Sequence changes in a nanobody designed against ENY2

The target is transcription and mRNA export factor ENY2 from Pentapetalae.

Target sequence: MKHSVNRPPTPDAAEDQGKEPTLQEIINIKLIESGEKERLMELLRERLIDCGWKDEMKALCRAHVKKKGRTNVTVDDLVHLITPKGRASVPDSVKAELLQRIRTFLMSAAL

Starting nanobody, numbered sequentially along the chain: QVQLVESGGALVQPGGSLRLSCAASGFTFSTDDTRWYRQAPGKEREWVATIRSSGDQTAYEDSVKGRFTISRDDARNTVYLQMNSLKPEDTAVYYCAKDVFDESRGRGTVSWGQGTQVTVSS

A model of the two together, with the target as the first chain:
Amino acid sequence: MKHSVNRPPTPDAAEDQGKEPTLQEIINIKLIESGEKERLMELLRERLIDCGWKDEMKALCRAHVKKKGRTNVTVDDLVHLITPKGRASVPDSVKAELLQRIRTFLMSAAL
Amino acid sequence: QVQLVESGGALVQPGGSLRLSCAASGFTFSTDDTRWYRQAPGKEREWVATIRSSGDQTAYEDSVKGRFTISRDDARNTVYLQMNSLKPEDTAVYYCAKDVFDESRGRGTVSWGQGTQVTVSS
């Protein structure tokens, strides 16, 4: 029987599947290879500090520690708390700027 | 360009109340969150409260929760901070800040007001 459909994917299985990268994977590779991804990450950091996102996240962490007690909170607890709240708190203006930068980059790279 | 003007700061006794206003004006910008900050002399500026423009989501720093309420009036393009049960520790210059996306330039910025002084003292 030729079908190994019940086997979990492995690196060896990928060579016969002829996998094509998704559009997202292609964009990510282009951003990394050009150095644009690092520039976008630095822009994001700057905007999040400027808009007060960092200050808001710090305040959420302090409140959690105060509520639970310092001996009952780990770094991992804080990361789990902050990750969804941090994503939800990114301003739409910051998202719009990043998307416009990515769009401009991709249009110029296609040339 | 968005311009912000804070008002409503005053001298009040402990236990008193104030309402601060942050009036925005300007053209051709989309805005998002409005935040209140405060800065006491010799201290770092600290975040107080946030209201998102795309909903009624609010957030507060722990020491003001239950005493302060942030709200907005979209018709007047104004955000308010209602401050109740004021304490001497609330004495500070209060600033509002608004996130702004300049669509013509593709840039996000933060617009800040000049601040309004709140003094809580007997």

All structures and effects described here are computed predictions, untested in the laboratory.

Round 1. F101N replaces a CDR3 phenylalanine that rests against the target's helical Ser93, Ala96 and Glu97. In predicted binding, F101N makes the nanobody far inferior to the parent sequence. No reliable binding pose emerges, possibly because a small polar amide cannot cover the helix as the ring does.

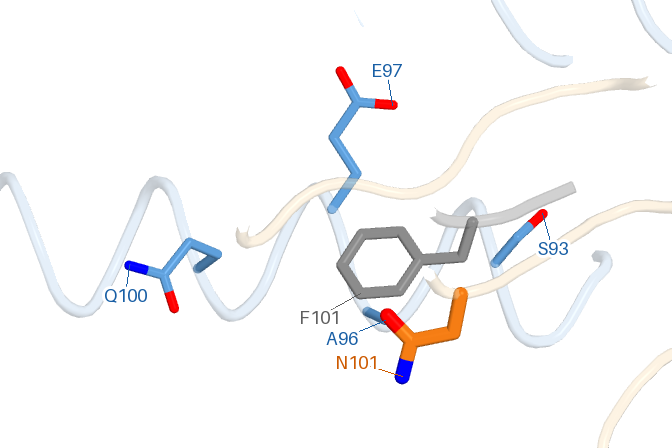
F101N beside target Ser93, Ala96, Glu97 and Gln100, with the old side chain gray, the new one orange and target residues blue. Each close-up shows one of several predicted models, with close polar atoms joined by dashes; the text follows the consensus of the predictions, so the two can differ.

Round 2. R52G and G108L come together. Arg52 in CDR2 touches target Ser89 and hydrogen-bonds to its backbone, while the backbone of Gly108 in CDR3 bonds to target Arg47 and Glu97. The pair greatly weakens predicted binding. The variant cannot be placed with confidence, and either the lost arginine or crowding by leucine could be responsible.

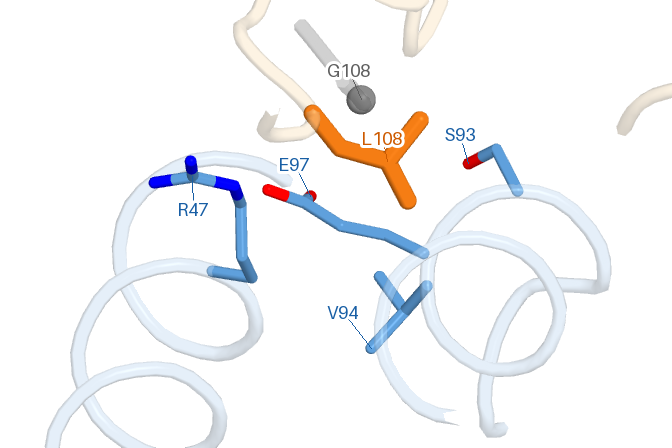
G108L laid onto the parent's pose, with target Arg47, Ser93, Val94 and Glu97.

Round 3. R52K changes the arginine bonded to target Ser89, and V100T changes a CDR3 valine that grazes target Ser93. Probably, going by the model, they leave the nanobody binding less tightly. Lys52 bonds to the backbone of target Ala88 and forms a salt bridge with target Asp92, but approaches target Lys95; Thr100 stays peripheral. Repulsion between the lysines may contribute, though neither replacement is tested alone.

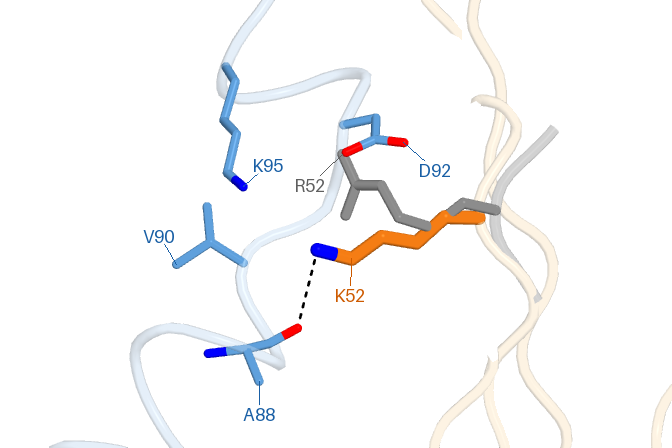
R52K with the parent laid onto the new pose, near target Ala88, Val90, Asp92 and Lys95.

Round 4. R35E reverses the charge of a CDR1 arginine that bonds to the backbone of target Cys51 and forms a salt bridge with target Glu56. As modelled, R35E makes the binder much inferior to the parent sequence. It has no dependable pose, plausibly because attraction to that glutamate turns into repulsion.

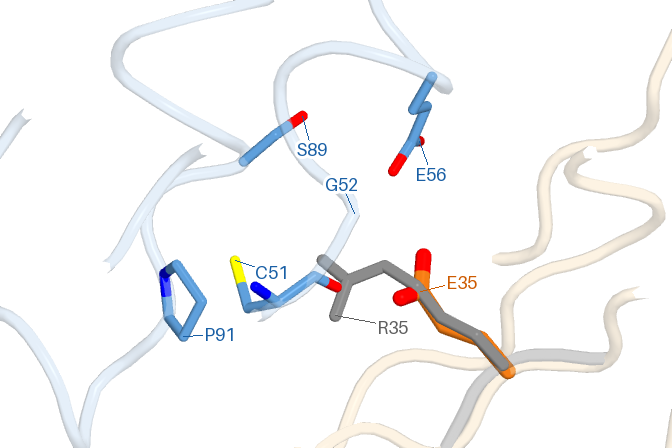
R35E laid onto the parent's pose, with target Cys51, Gly52, Glu56, Ser89 and Pro91.

Round 5. R52Y puts an aromatic ring where arginine meets target Ser89. The replacement sharply weakens computed binding. The new contacts are uncertain, but a stiff, bulky ring may be unable to reproduce the flexible arginine's backbone hydrogen bond.

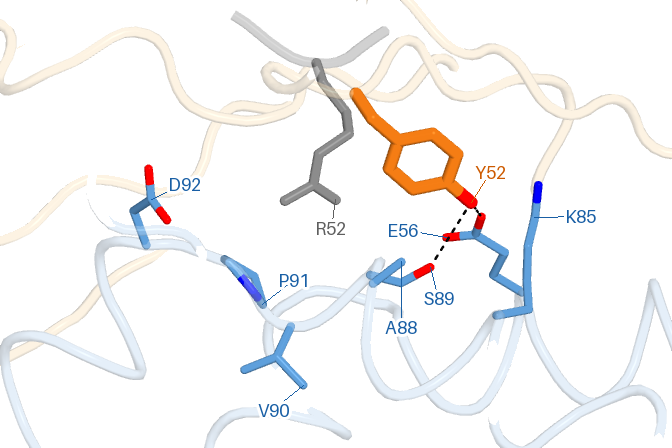
R52Y among target Glu56, Lys85 and Ala88 through Asp92.

Round 6. G108Y adds a ring at the glycine whose backbone bonds to target Arg47 and Glu97. It is expected to leave the nanobody binding far less tightly. No convincing complex results, suggesting that the loop needs glycine's small size or backbone freedom here.

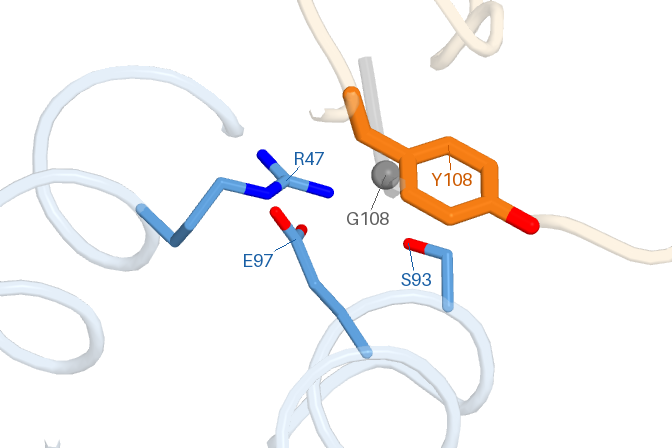
G108Y beside target Arg47, Ser93 and Glu97.

Round 7. R52L exchanges the arginine contacting target Ser89 for a hydrophobic residue. In modelled affinity, the variant is inferior to the parent sequence. Leu52 only skims target Ala88 through Pro91, and the bond to the backbone of target Asp92 passes from binder Asp32 to Asp33. Leucine's side chain cannot hydrogen-bond and apparently offers little packing in return.

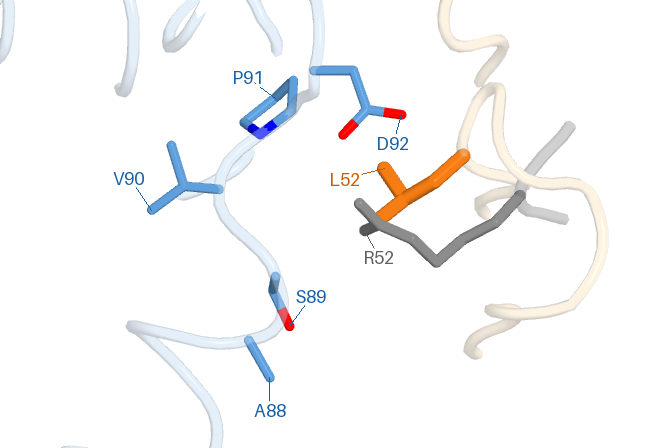
R52L alongside target Ala88 through Asp92.

Round 8. V100I enlarges the valine that brushes target Ser93. It has essentially no effect on predicted binding, and the parent sequence is kept. Ile100 makes the same glancing contact, so the extra carbon probably finds nothing to engage.

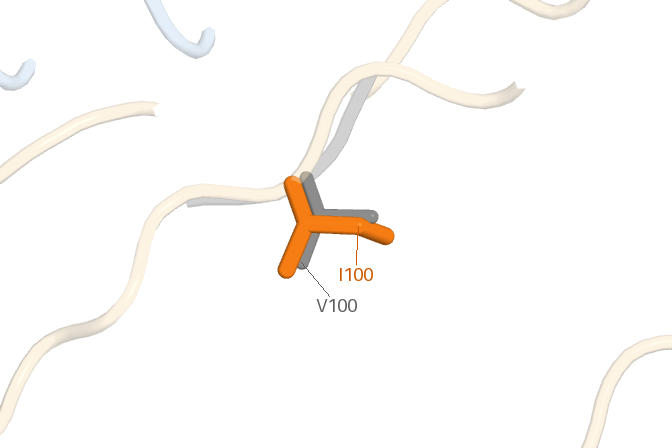
V100I, with no target residue near enough to draw.

Round 9. G108R introduces a long, positive side chain where the binder's backbone meets target Arg47 and Glu97. The prediction is that it leaves the nanobody binding much less tightly. With no trustworthy pose, the cause is uncertain, but similar results for tyrosine and arginine point to size or loop geometry more than charge.

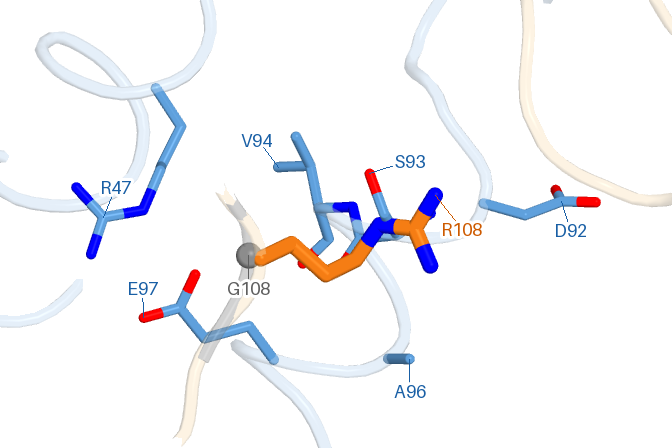
G108R laid onto the parent's pose, with target residues including Arg47, Ser93 and Glu97.

Round 10. R52P substitutes proline for the arginine bonded to target Ser89. In computed binding, this makes the design inferior to the parent sequence. Its placement is unresolved; proline cannot donate the hydrogen bond and may also distort CDR2.

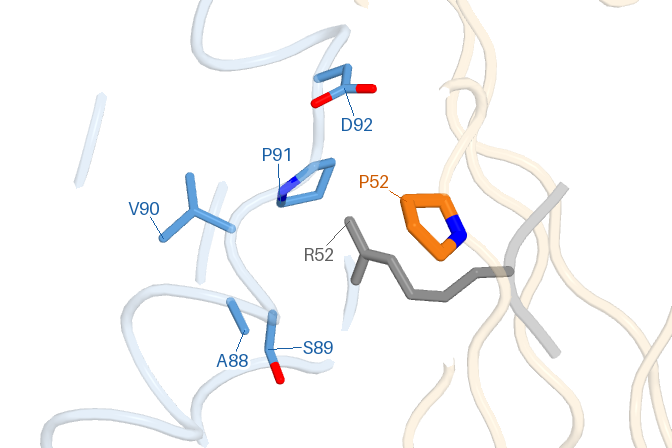
R52P alongside target Ala88 through Asp92.

Round 11. R35T shortens the residue that reaches target Cys51 and Glu56. R35T is predicted to weaken binding. The pose is again unclear. Neutral threonine costs less than glutamate did, consistent with losing the salt bridge without adding repulsion.

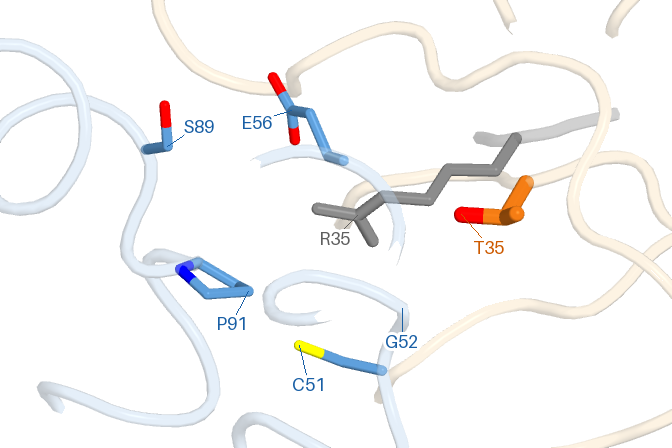
R35T near target Cys51, Gly52, Glu56, Ser89 and Pro91.

Round 12. Q57Y replaces a CDR2 glutamine that has no lasting contact with the target. Probably, by the model's estimate, it leaves the nanobody binding more tightly. Tyr57 hydrogen-bonds to target Glu56 and lies against target Ala88 and Ser89. Among other shifts, binder Phe101 reaches target Gln100, and binder Arg52 stops packing against target Ser89. The ring and hydroxyl seem to put an idle position to work. Q57Y joins the parent sequence.

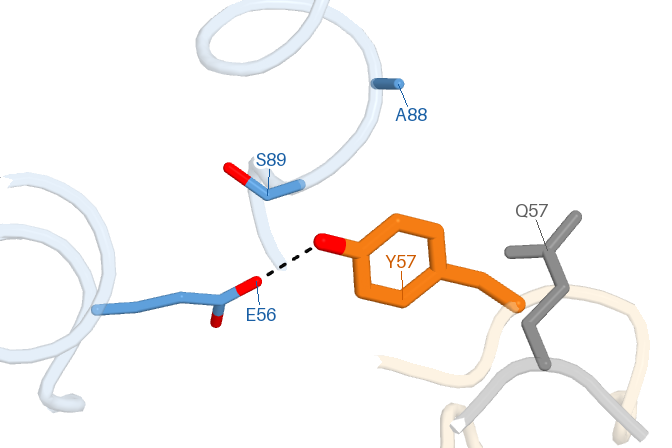
Q57Y beside target Glu56, Ala88 and Ser89.

Round 13. D33W replaces a CDR1 aspartate that touches target Pro91 and sits near the similarly charged target Asp92. For predicted binding, D33W makes the design inferior to the parent sequence. Trp33 covers target Ser89, Val90 and Pro91, but binder Arg52 loses its hydrogen bond to target Ala88, and binder Tyr57 its packing there. The large indole may displace its neighbors.

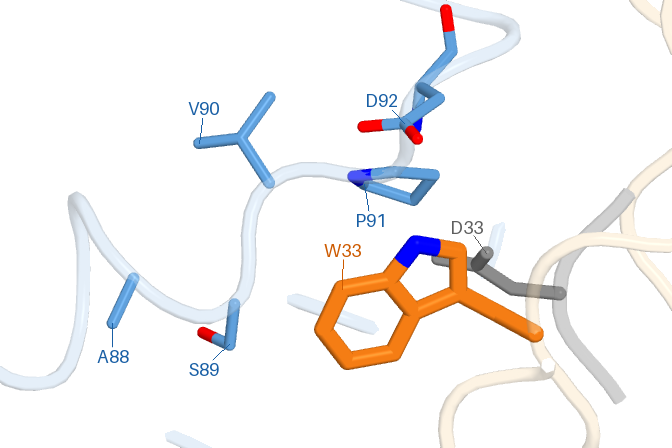
D33W alongside target Ala88 through Asp92.

Round 14. G106P changes a CDR3 glycine in faint contact with target Glu97 and Gln100. G106P improves computed binding and is carried forward. Pro106 itself only grazes target Glu97. Salt bridges appear from binder Arg52 to target Asp92 and from binder Arg107 to target Glu46, while the backbone of binder Glu103 loses its bond to target Gln100. Proline may act indirectly, stiffening the loop in a useful shape.

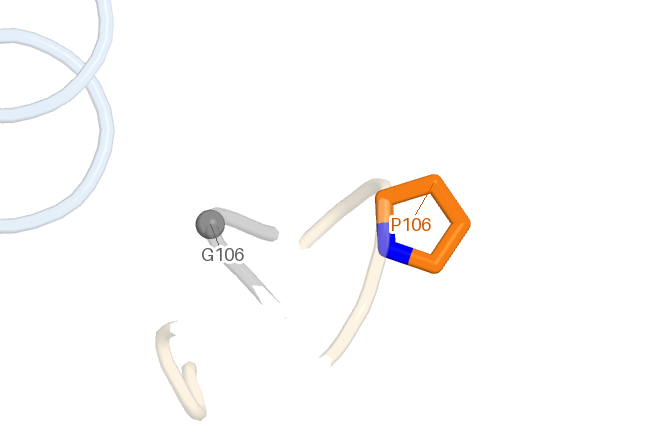
G106P with the parent laid onto the new pose and no target residue near enough to draw.

Round 15. R52S accompanies D99Y. Binder Arg52 now bonds to the target's Ala88 backbone and Asp92, close to its Lys95. Asp99 in CDR3 forms a salt bridge with target Arg47, touches target Cys51 and bonds to target Ser93. Together the replacements are expected to leave the nanobody binding more tightly, and both are kept. Ser52 scarcely reaches target Ala88, whereas Tyr99 nestles against target Arg47, Cys51, Ser93 and Val94, hydrogen-bonds to target Arg47 and Glu97, and retains its backbone bond to Ser93. Broader packing may outweigh the lost salt bridges, but neither replacement can be credited separately.

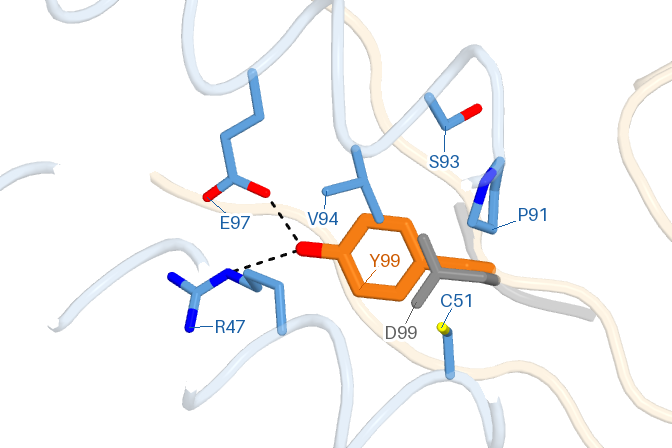
D99Y among target Arg47, Cys51, Pro91, Ser93, Val94 and Glu97.

Round 16. F101N is applied to the current parent sequence, where the ring lies across target Ser93, Ala96, Glu97 and Gln100. In modelled binding, it makes the nanobody far inferior to that parent. Asn101 merely brushes target Ser93, and binder Tyr99 loses its bonds to target Ser93 and Glu97. The phenylalanine likely both covers the helix and steadies the neighboring loop residues.

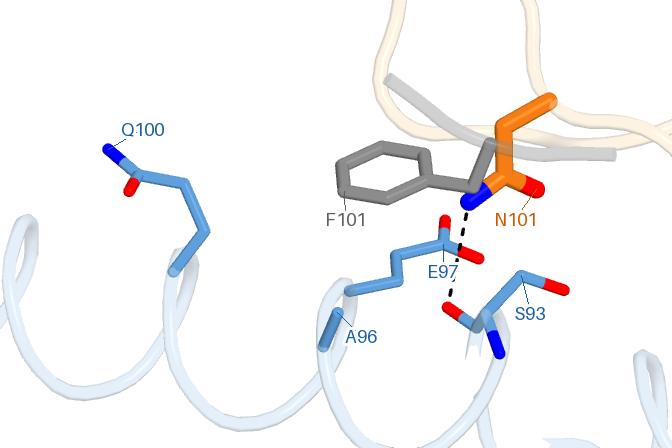
F101N beside target Ser93, Ala96, Glu97 and Gln100.

The best design carries R52S, Q57Y, D99Y and G106P. It has a confidently modelled interface and is predicted to bind far better than the starting nanobody.

Final sequence: QVQLVESGGALVQPGGSLRLSCAASGFTFSTDDTRWYRQAPGKEREWVATISSSGDYTAYEDSVKGRFTISRDDARNTVYLQMNSLKPEDTAVYYCAKYVFDESRPRGTVSWGQGTQVTVSS

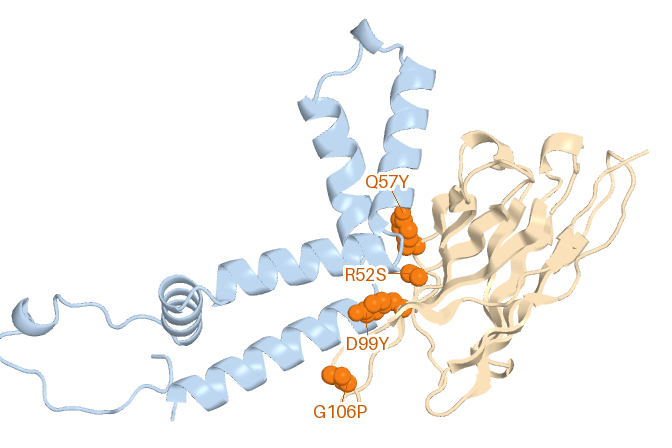
The final complex, with the target pale blue, the binder pale orange and side chains that differ from the start as orange spheres.

Against ENY2, the predictions favor aromatic binder residues: Phe101 on the target helix from Ser93 to Gln100, Tyr57 against target Glu56, Ala88 and Ser89, and Tyr99 by target Arg47 and Glu97, the last tried only together with Ser52. They also favor a long, positive Arg35 facing target Glu56, glycine at binder position 108 and proline at 106. The binder's Asp32, Trp47 and Val110 add contacts but are never varied, and its position 100 accepts valine or isoleucine.

The predictions disfavor a small polar residue at binder position 101, an acidic or short one at 35, and bulky side chains at 108 or 33. Position 52 may depend on its surroundings: arginine outperforms leucine, proline and tyrosine in the starting sequence, yet serine is accommodated alongside the other retained replacements.